# Side-chain swaps in a nanobody against acetolactate synthase

The target was acetolactate synthase from Roseobacteraceae: MAGLLAAPLAAAQQILPTSGLEIEHHDIIAQPPVWRVRYIAPHLAQDGVLYADVAGDMELLCTQDALARIVQDGGEPSQIVITLMSAPVVFGEMTPGVTQFFESYSVESDLCIWEAF

Starting nanobody, numbered sequentially: EVQLVESGGGLVQAGGSLRLSCAASGFTFRLYDMDWYRQAPGKQRVVVASIIRDISTIYSNSVKGRFTISRDNAKNTVYLQMNSLKPEDTAVYYCAAGSKHSFTAGSADYWGQGTQVTVSS

Predicted structure:
């Protein structure tokens, strides 16, 4: 029963969120020079989750997971948008009852830099 | 102190276009997510479009492909370009603002007074 595991081993296993919460990769949407990497975090459906609770998670996901995934796909991002979603949504559509957090980072020297605009 | 003032509503024939504007003041506009809601007669107010700072745009299924939300941070203004209008788009349209902390469809911190859009068949 040798299943062919298509997923890259190192990138998928190294998500280390500061909140300690489960976060799973969902997809990548390339809109060069911007890449959007989206993750499912079911706990966001709970009342009272704030941006401060997940801000560190998004920064770590950008630097420790999203950048590597984009480069593996042959991308050269100048900006990465991280999205956390409590459940899957179709990109660009509203799904009632689904909580989302978004953050944007510029990419410099293989690091994601928070853009406080 | 916070003000959101909509303009650009009116009467238009089906298939036509309108552009709504919402001038904002009293808060740091570029840090807020902006929404357009509408309320048809006898119906609940529902969100139709959102713009998450300069990061993303999100649309309800009923307007996706026909409406476009945009913003101009230098003018503290958010816009809704409405194309291919249908009679069912008839509603009072409200501008709303939410903090960047989280996005949940249908919630906002501040609201405008609304502008009427009427689409005749």
């Amino acid at each position: 029963m040798a299943g062919l595991l298509a997923a890259p081993l190192a990138a998928a296993q190294q998500i280390l969120p500061t909140s300690g919460l489960e976060i799973e990769h969902h997809d990548i949407i390339a809109q060069p020079p911007v890449w959007r990497v989206r993750y499912i975090a079911p706990h966001l459906a709970q009342d009272g989750v704030l941006y401060a609770d997940v801000a560190g998670d998004m920064e770590l996901l950008c630097t420790q997971d999203a950048l590597a995934r984009i480069v593996q796909d042959g991308g050269e991002p100048s900006q990465i948008v991280i999205t956390l979603m409590s459940a899957p949504v179709v990109f660009g559509e509203m799904t009632p009852g689904v909580t989302q957090f978004f953050e944007s980072y510029s990419v410099e020297s293989d690091l994601c830099i928070w853009e406080a605009f | 102190e916070v003000q959101l003032v909509e303009s650009g509503g009116g009467l238009v024939q089906a298939g036509g276009s309108l552009r709504l504007s919402c001038a904002a003041s009293g808060f740091t506009f570029r840090l807020y997510d902006m929404d357009w809601y509408r309320q048809a007669p006898g119906k609940q107010r529902v969100v139709v479009a959102s713009i998450i700072r300069d990061i993303s745009t999100i649309y309800s299924n009923s307007v996706k492909g026909r409406f476009t939300i945009s913003r101009d941070n230098a003018k503290n203004t958010v816009y809704l370009q409405m194309n291919s209008l249908k009679p069912e788009d008839t509603a009072v349209y409200y501008c709303a603002a939410g903090s960047k902390h989280s996005f949940t469809a249908g919630s906002a911190d501040y609201w405008g007074q609304g502008t009427q859009v009427t689409v005749s068949s």

All structures and the effects of every swap were inferred from computer predictions, not measured.

## S50V, I55K, H101L, S102V

Binder S50 grazed target M94, while I55 hydrogen-bonded to target R36 and lay against V81, F102, E103 and S104. Binder H101 and S102 touched target Y51 and F101, respectively. Swapping all four was predicted to destabilize the complex severely. No reliable pose emerged, so no single swap could be blamed.

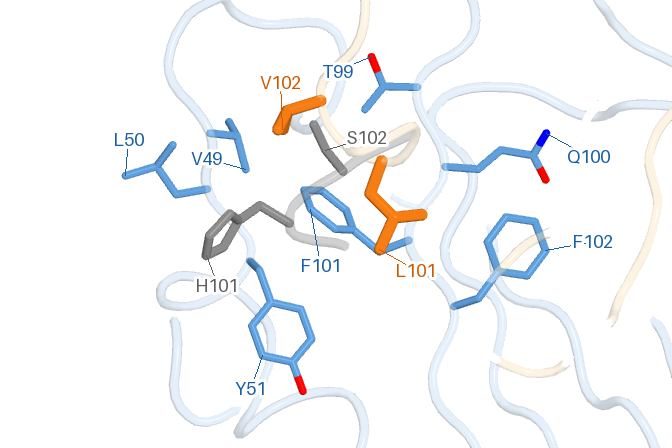
H101L and S102V overlaid on the earlier pose near target Y51 and F101, with old side chains gray, new ones orange and target residues blue. The close-ups each come from a single predicted structure, whose polar contacts are dashed; a bond that most other predictions lack is treated as absent in the text.

## D33R

Binder D33, in CDR1, had no consistent target contact. Reversing its charge ranked lower than the starting design. Arginine found no partner either. Elsewhere, binder R30 lost its hydrogen bond to target F117 while binder S60 and H101 gained contacts, leaving no clear explanation.

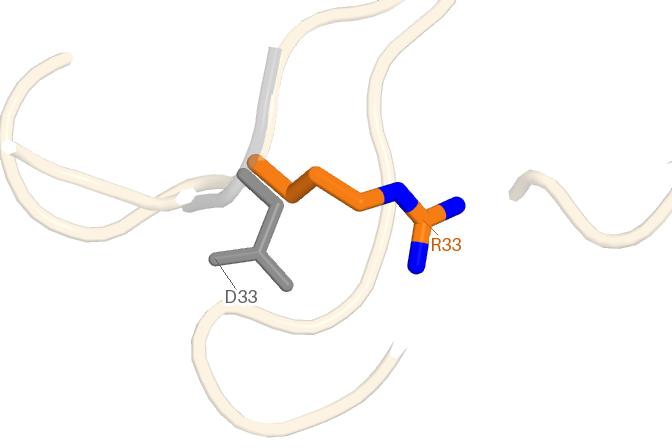
D33R, with no target residue close enough to draw.

## A105V

Binder A105, in CDR3, also lacked a steady partner. The valine mutant scored level with the start and was not kept. It reached target M94, T95 and P96, but that extra contact apparently added little.

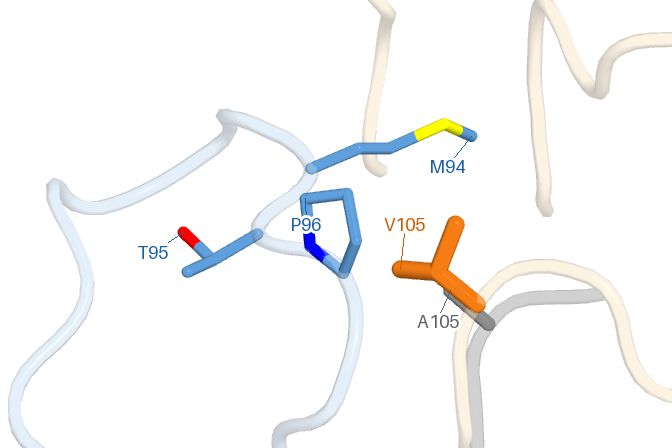
A105V beside target M94, T95 and P96.

## S102A

Binder S102, in CDR3, rested against target F101. Removing its hydroxyl was predicted to stabilize the complex, and this mutant became the incumbent. Alanine kept the same contact, suggesting that a small nonpolar group suited the aromatic neighbor better.

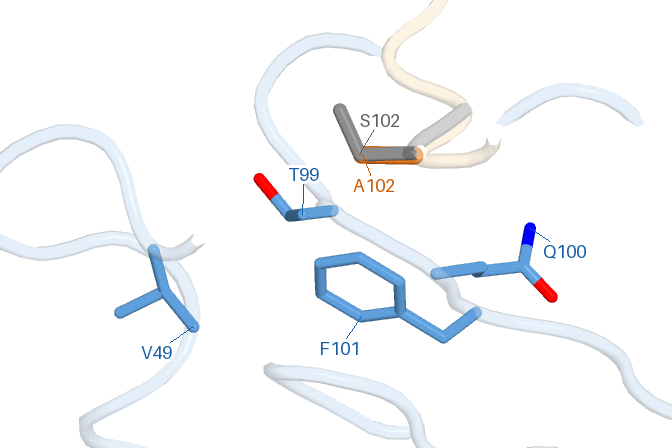
S102A near target V49, Q100 and F101.

## D33R, S56M, S99D, A105P

Binder D33 and S99 had no steady contacts, S56 in CDR2 touched target F102, and A105 now met target M94. The combination ranked higher, and all four swaps were carried forward.

M56 spanned target F91 and F102, plausibly a good setting for a flexible hydrophobic chain. Binder R33 and D99 had no steady partners, and P105 only skimmed the surface. Binder H101 gained hydrogen bonds to target F102 and E103, and binder S60 met target M94 as Y59 lost its backbone bond there. No swap could be credited individually, and D33R had ranked lower alone.

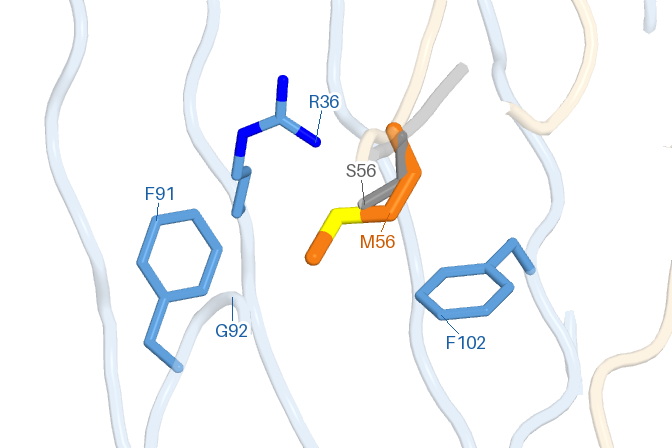
S56M among target R36, F91, G92 and F102.

## I52V, M56E, H101Y, P105A

Binder I52 and M56 shared target F102, H101 hydrogen-bonded to target E103, and P105 brushed the loop around target M94. This mutant scored far below the incumbent. E56 formed a salt bridge with target R36 but left F91, while binder Y101 lost the E103 bond. Both losses may have mattered, as may placing a charge beside an aromatic patch.

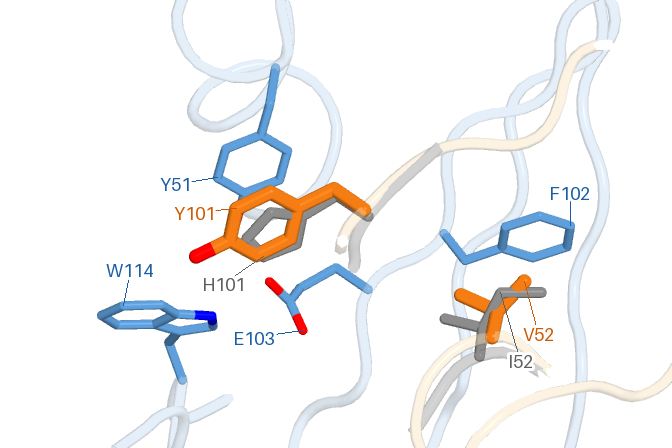
H101Y and I52V with target Y51, F102 and E103.

## I58F

Binder I58, in CDR2, nestled among target E93, M94 and F102. Phenylalanine there was predicted to be highly damaging. The ring reached target G92 and Q100 but left E93, and binder S60 and K64 lost contacts with the same target loop. It was probably too bulky to fit without disturbing its neighbors.

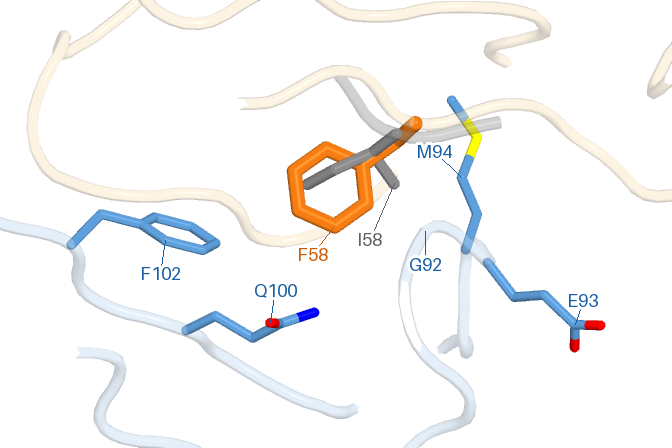
I58F among target G92, E93, M94, Q100 and F102.

## I55V, H101R, F103Y, T104S

Binder I55 touched target V81 and S104, and F103 leaned on target M94. Binder H101 and T104 hydrogen-bonded to target E103 and T99, respectively. Together, the swaps were expected to reduce affinity sharply. Both of those hydrogen bonds disappeared, V55 lost target S104, and Y103 lay against target Q100 instead of M94. The backbone bonds at these positions survived, so several side-chain losses may have added up.

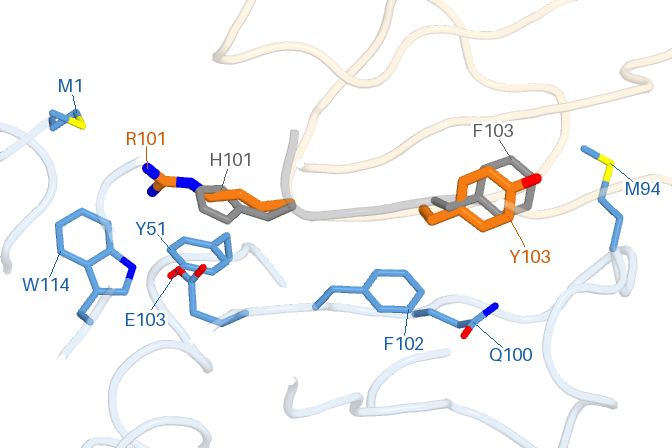
H101R and F103Y near target Y51, M94, Q100 and E103.

## M56W

Binder M56 lay across target F91 and F102. The tryptophan mutant ranked far lower. Its ring kept both partners and added target R36 and V81, but neighboring binder I55 lost its hold on R36, V81 and S104. The larger residue seemed to gain contacts by crowding out I55.

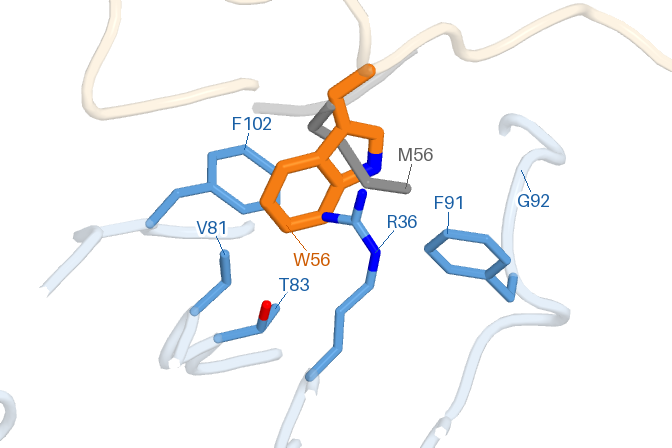
M56W among target R36, V81, F91 and F102.

## I52V

Binder I52, in CDR2, contacted target F102. Shortening it was predicted to be tolerated, with no real gain, and the incumbent stayed. Valine still reached F102, so the extra carbon looked dispensable. This swap was therefore an unlikely sole cause of the earlier combined mutant's drop.

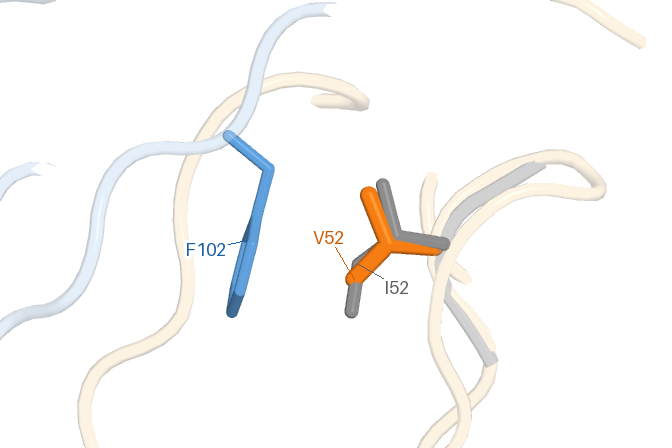
I52V beside target F102.

## I55F, I58A, H101R, A102G

Binder I55 touched target V81 and S104, and I58 touched target E93, M94 and F102. In CDR3, H101 and A102 engaged target Y51 and the F101–E103 stretch. The predicted effect was strong destabilization. Without a dependable pose, the cause remained open, though crowding at 55, a cavity at 58 and a looser CDR3 were all plausible.

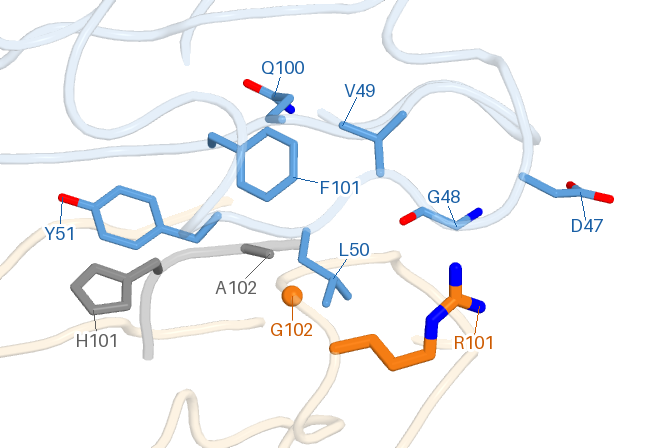
H101R and A102G overlaid on the earlier pose near target Y51, Q100 and F101.

## I58R

This swap put a charge where binder I58 met target E93, M94 and F102. It scored far below the incumbent and gave no trustworthy pose. Despite the nearby glutamate, the site appeared to prefer a compact hydrophobic residue, consistent with the phenylalanine result.

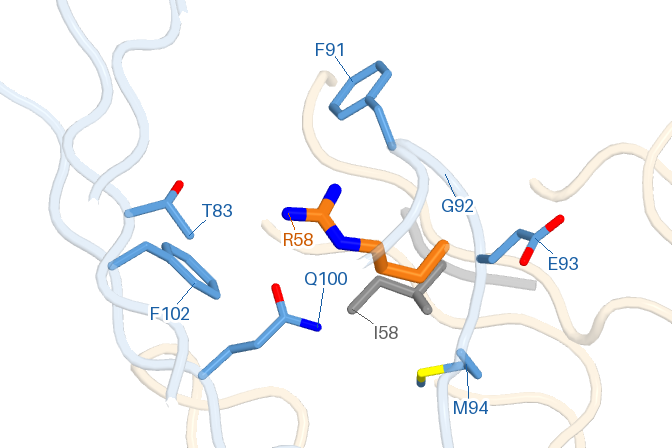
I58R with target F91, E93, M94 and F102.

## M56I, K100G, H101R, P105A

Binder M56 bridged target F91 and F102, H101 bonded to target E103, K100 grazed target F117, and P105 skimmed the target's M94 loop. The mutant ranked lower. I56 retained both aromatic partners, but R101 lost the E103 bond and binder I58 slipped off target F102. New contacts between binder R30 and target F117 apparently did not compensate.

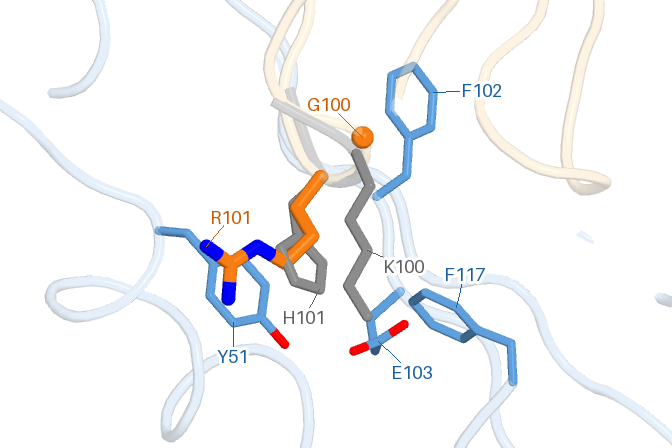
H101R and K100G near target Y51, E103 and F117.

## K100A

Binder K100, in CDR3, made only glancing contact with target F117. Alanine was expected to enhance affinity, and this mutant became the incumbent. A100 settled against F117, as did binder R53 and H101. Removing the long, charged chain probably let the target's ring approach all three.

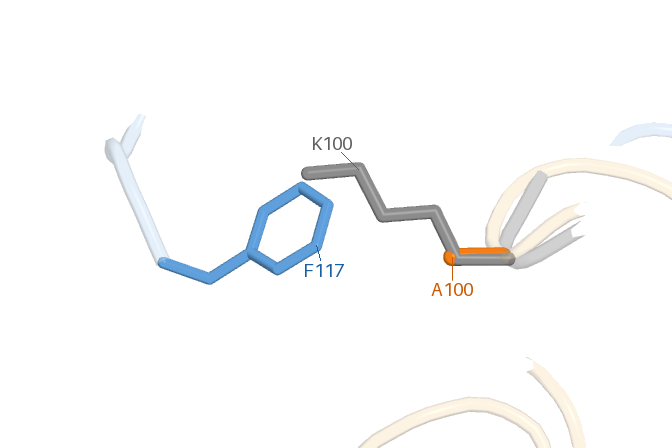
K100A beside target F117.

## R30D, I55A, T57E, Y59R

Binder R30 and T57 lightly touched target F117 and G92, respectively. Binder I55 covered target V81, F102 and S104, and the backbones of I55 and Y59 bonded to target R36 and G92. The set was predicted to be very damaging. E57 gained a salt bridge to target R36, but both backbone bonds vanished and A55 touched only target V34. Binder R53 and I58 also lost target F102, suggesting that CDR2 had shifted.

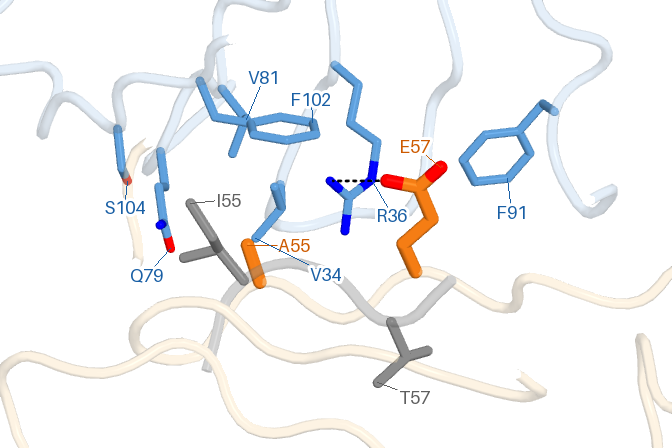
I55A and T57E near target V34, R36, V81 and F91.

## D99L

Binder D99, in CDR3, scarcely reached target Y51. Leucine scored far below it. The new side chain had no steady partner, while binder R53 lost its bond to target F102 and S60 left target M94. Aspartate may have supported the loop's shape, but its direct contacts did not explain so large a drop.

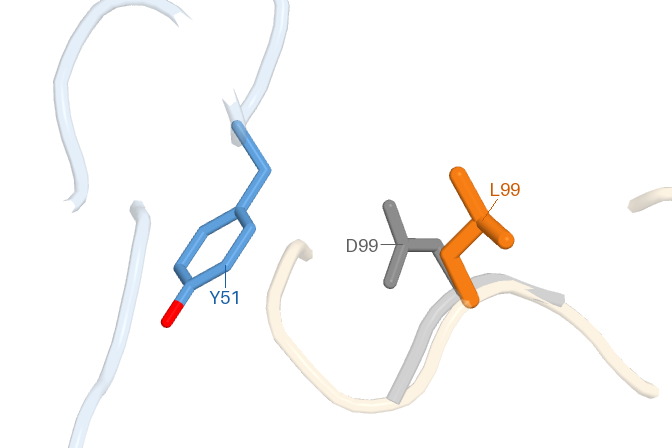
D99L near target Y51.

## M56S, I58M, H101R, F103Y

Binder M56 touched target F91 and F102, binder I58 and F103 shared target M94, and H101 bonded to target E103. A large loss of affinity was predicted for this mutant. S56 barely reached the target, M58 traded target E93 for G92, R101 lost the E103 bond, and Y103 left M94. Poorer hydrophobic packing likely contributed, although the swaps could not be separated.

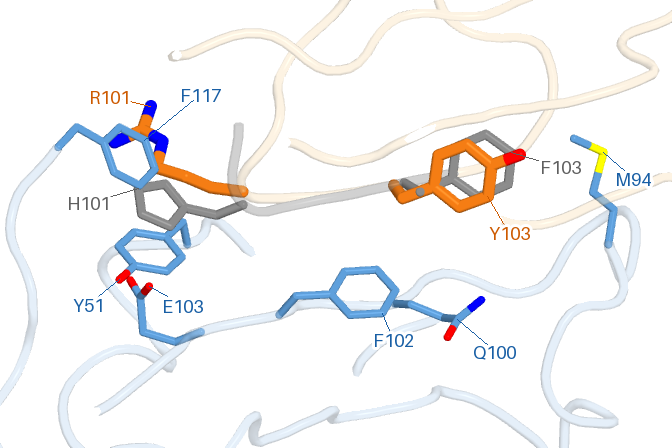
H101R and F103Y with target Y51, M94, Q100 and E103.

## What the predictions favored

The best design carried D33R, S56M, S99D, K100A, S102A and A105P. It ranked far above the start and had a confidently predicted interface.

Final sequence: EVQLVESGGGLVQAGGSLRLSCAASGFTFRLYRMDWYRQAPGKQRVVVASIIRDIMTIYSNSVKGRFTISRDNAKNTVYLQMNSLKPEDTAVYYCAAGDAHAFTPGSADYWGQGTQVTVSS

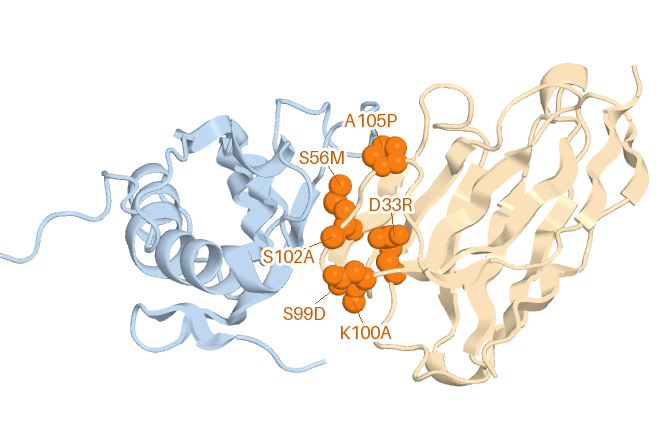
The final complex, with the target pale blue, the binder pale orange and side chains that differ from the start as orange spheres.

The predictions favored medium-sized hydrophobic residues in CDR2: isoleucine or valine at 52, isoleucine at 55 and 58, and methionine at 56. These covered target F102 and nearby V81, F91 and M94. Around them, binder R53 and K64 formed salt bridges with target E103 and E93, and binder Y59 paired with the backbone of target G92.

In CDR3, binder H101 and F103 made backbone bonds to target F102 and Q100. Alanine was favored at binder 100 and 102, facing target F117 and F101. Binder D99 was worth keeping despite little direct contact. Retaining binder H101, F103 and T104 also looked prudent, although they, like I55, were only changed in combinations.

The predictions argued against large aromatics at binder 56 and 58, arginine at 58 and leucine at 99. Extra contacts or a new salt bridge to target R36 did not rescue mutants that disturbed the existing packing and hydrogen bonds.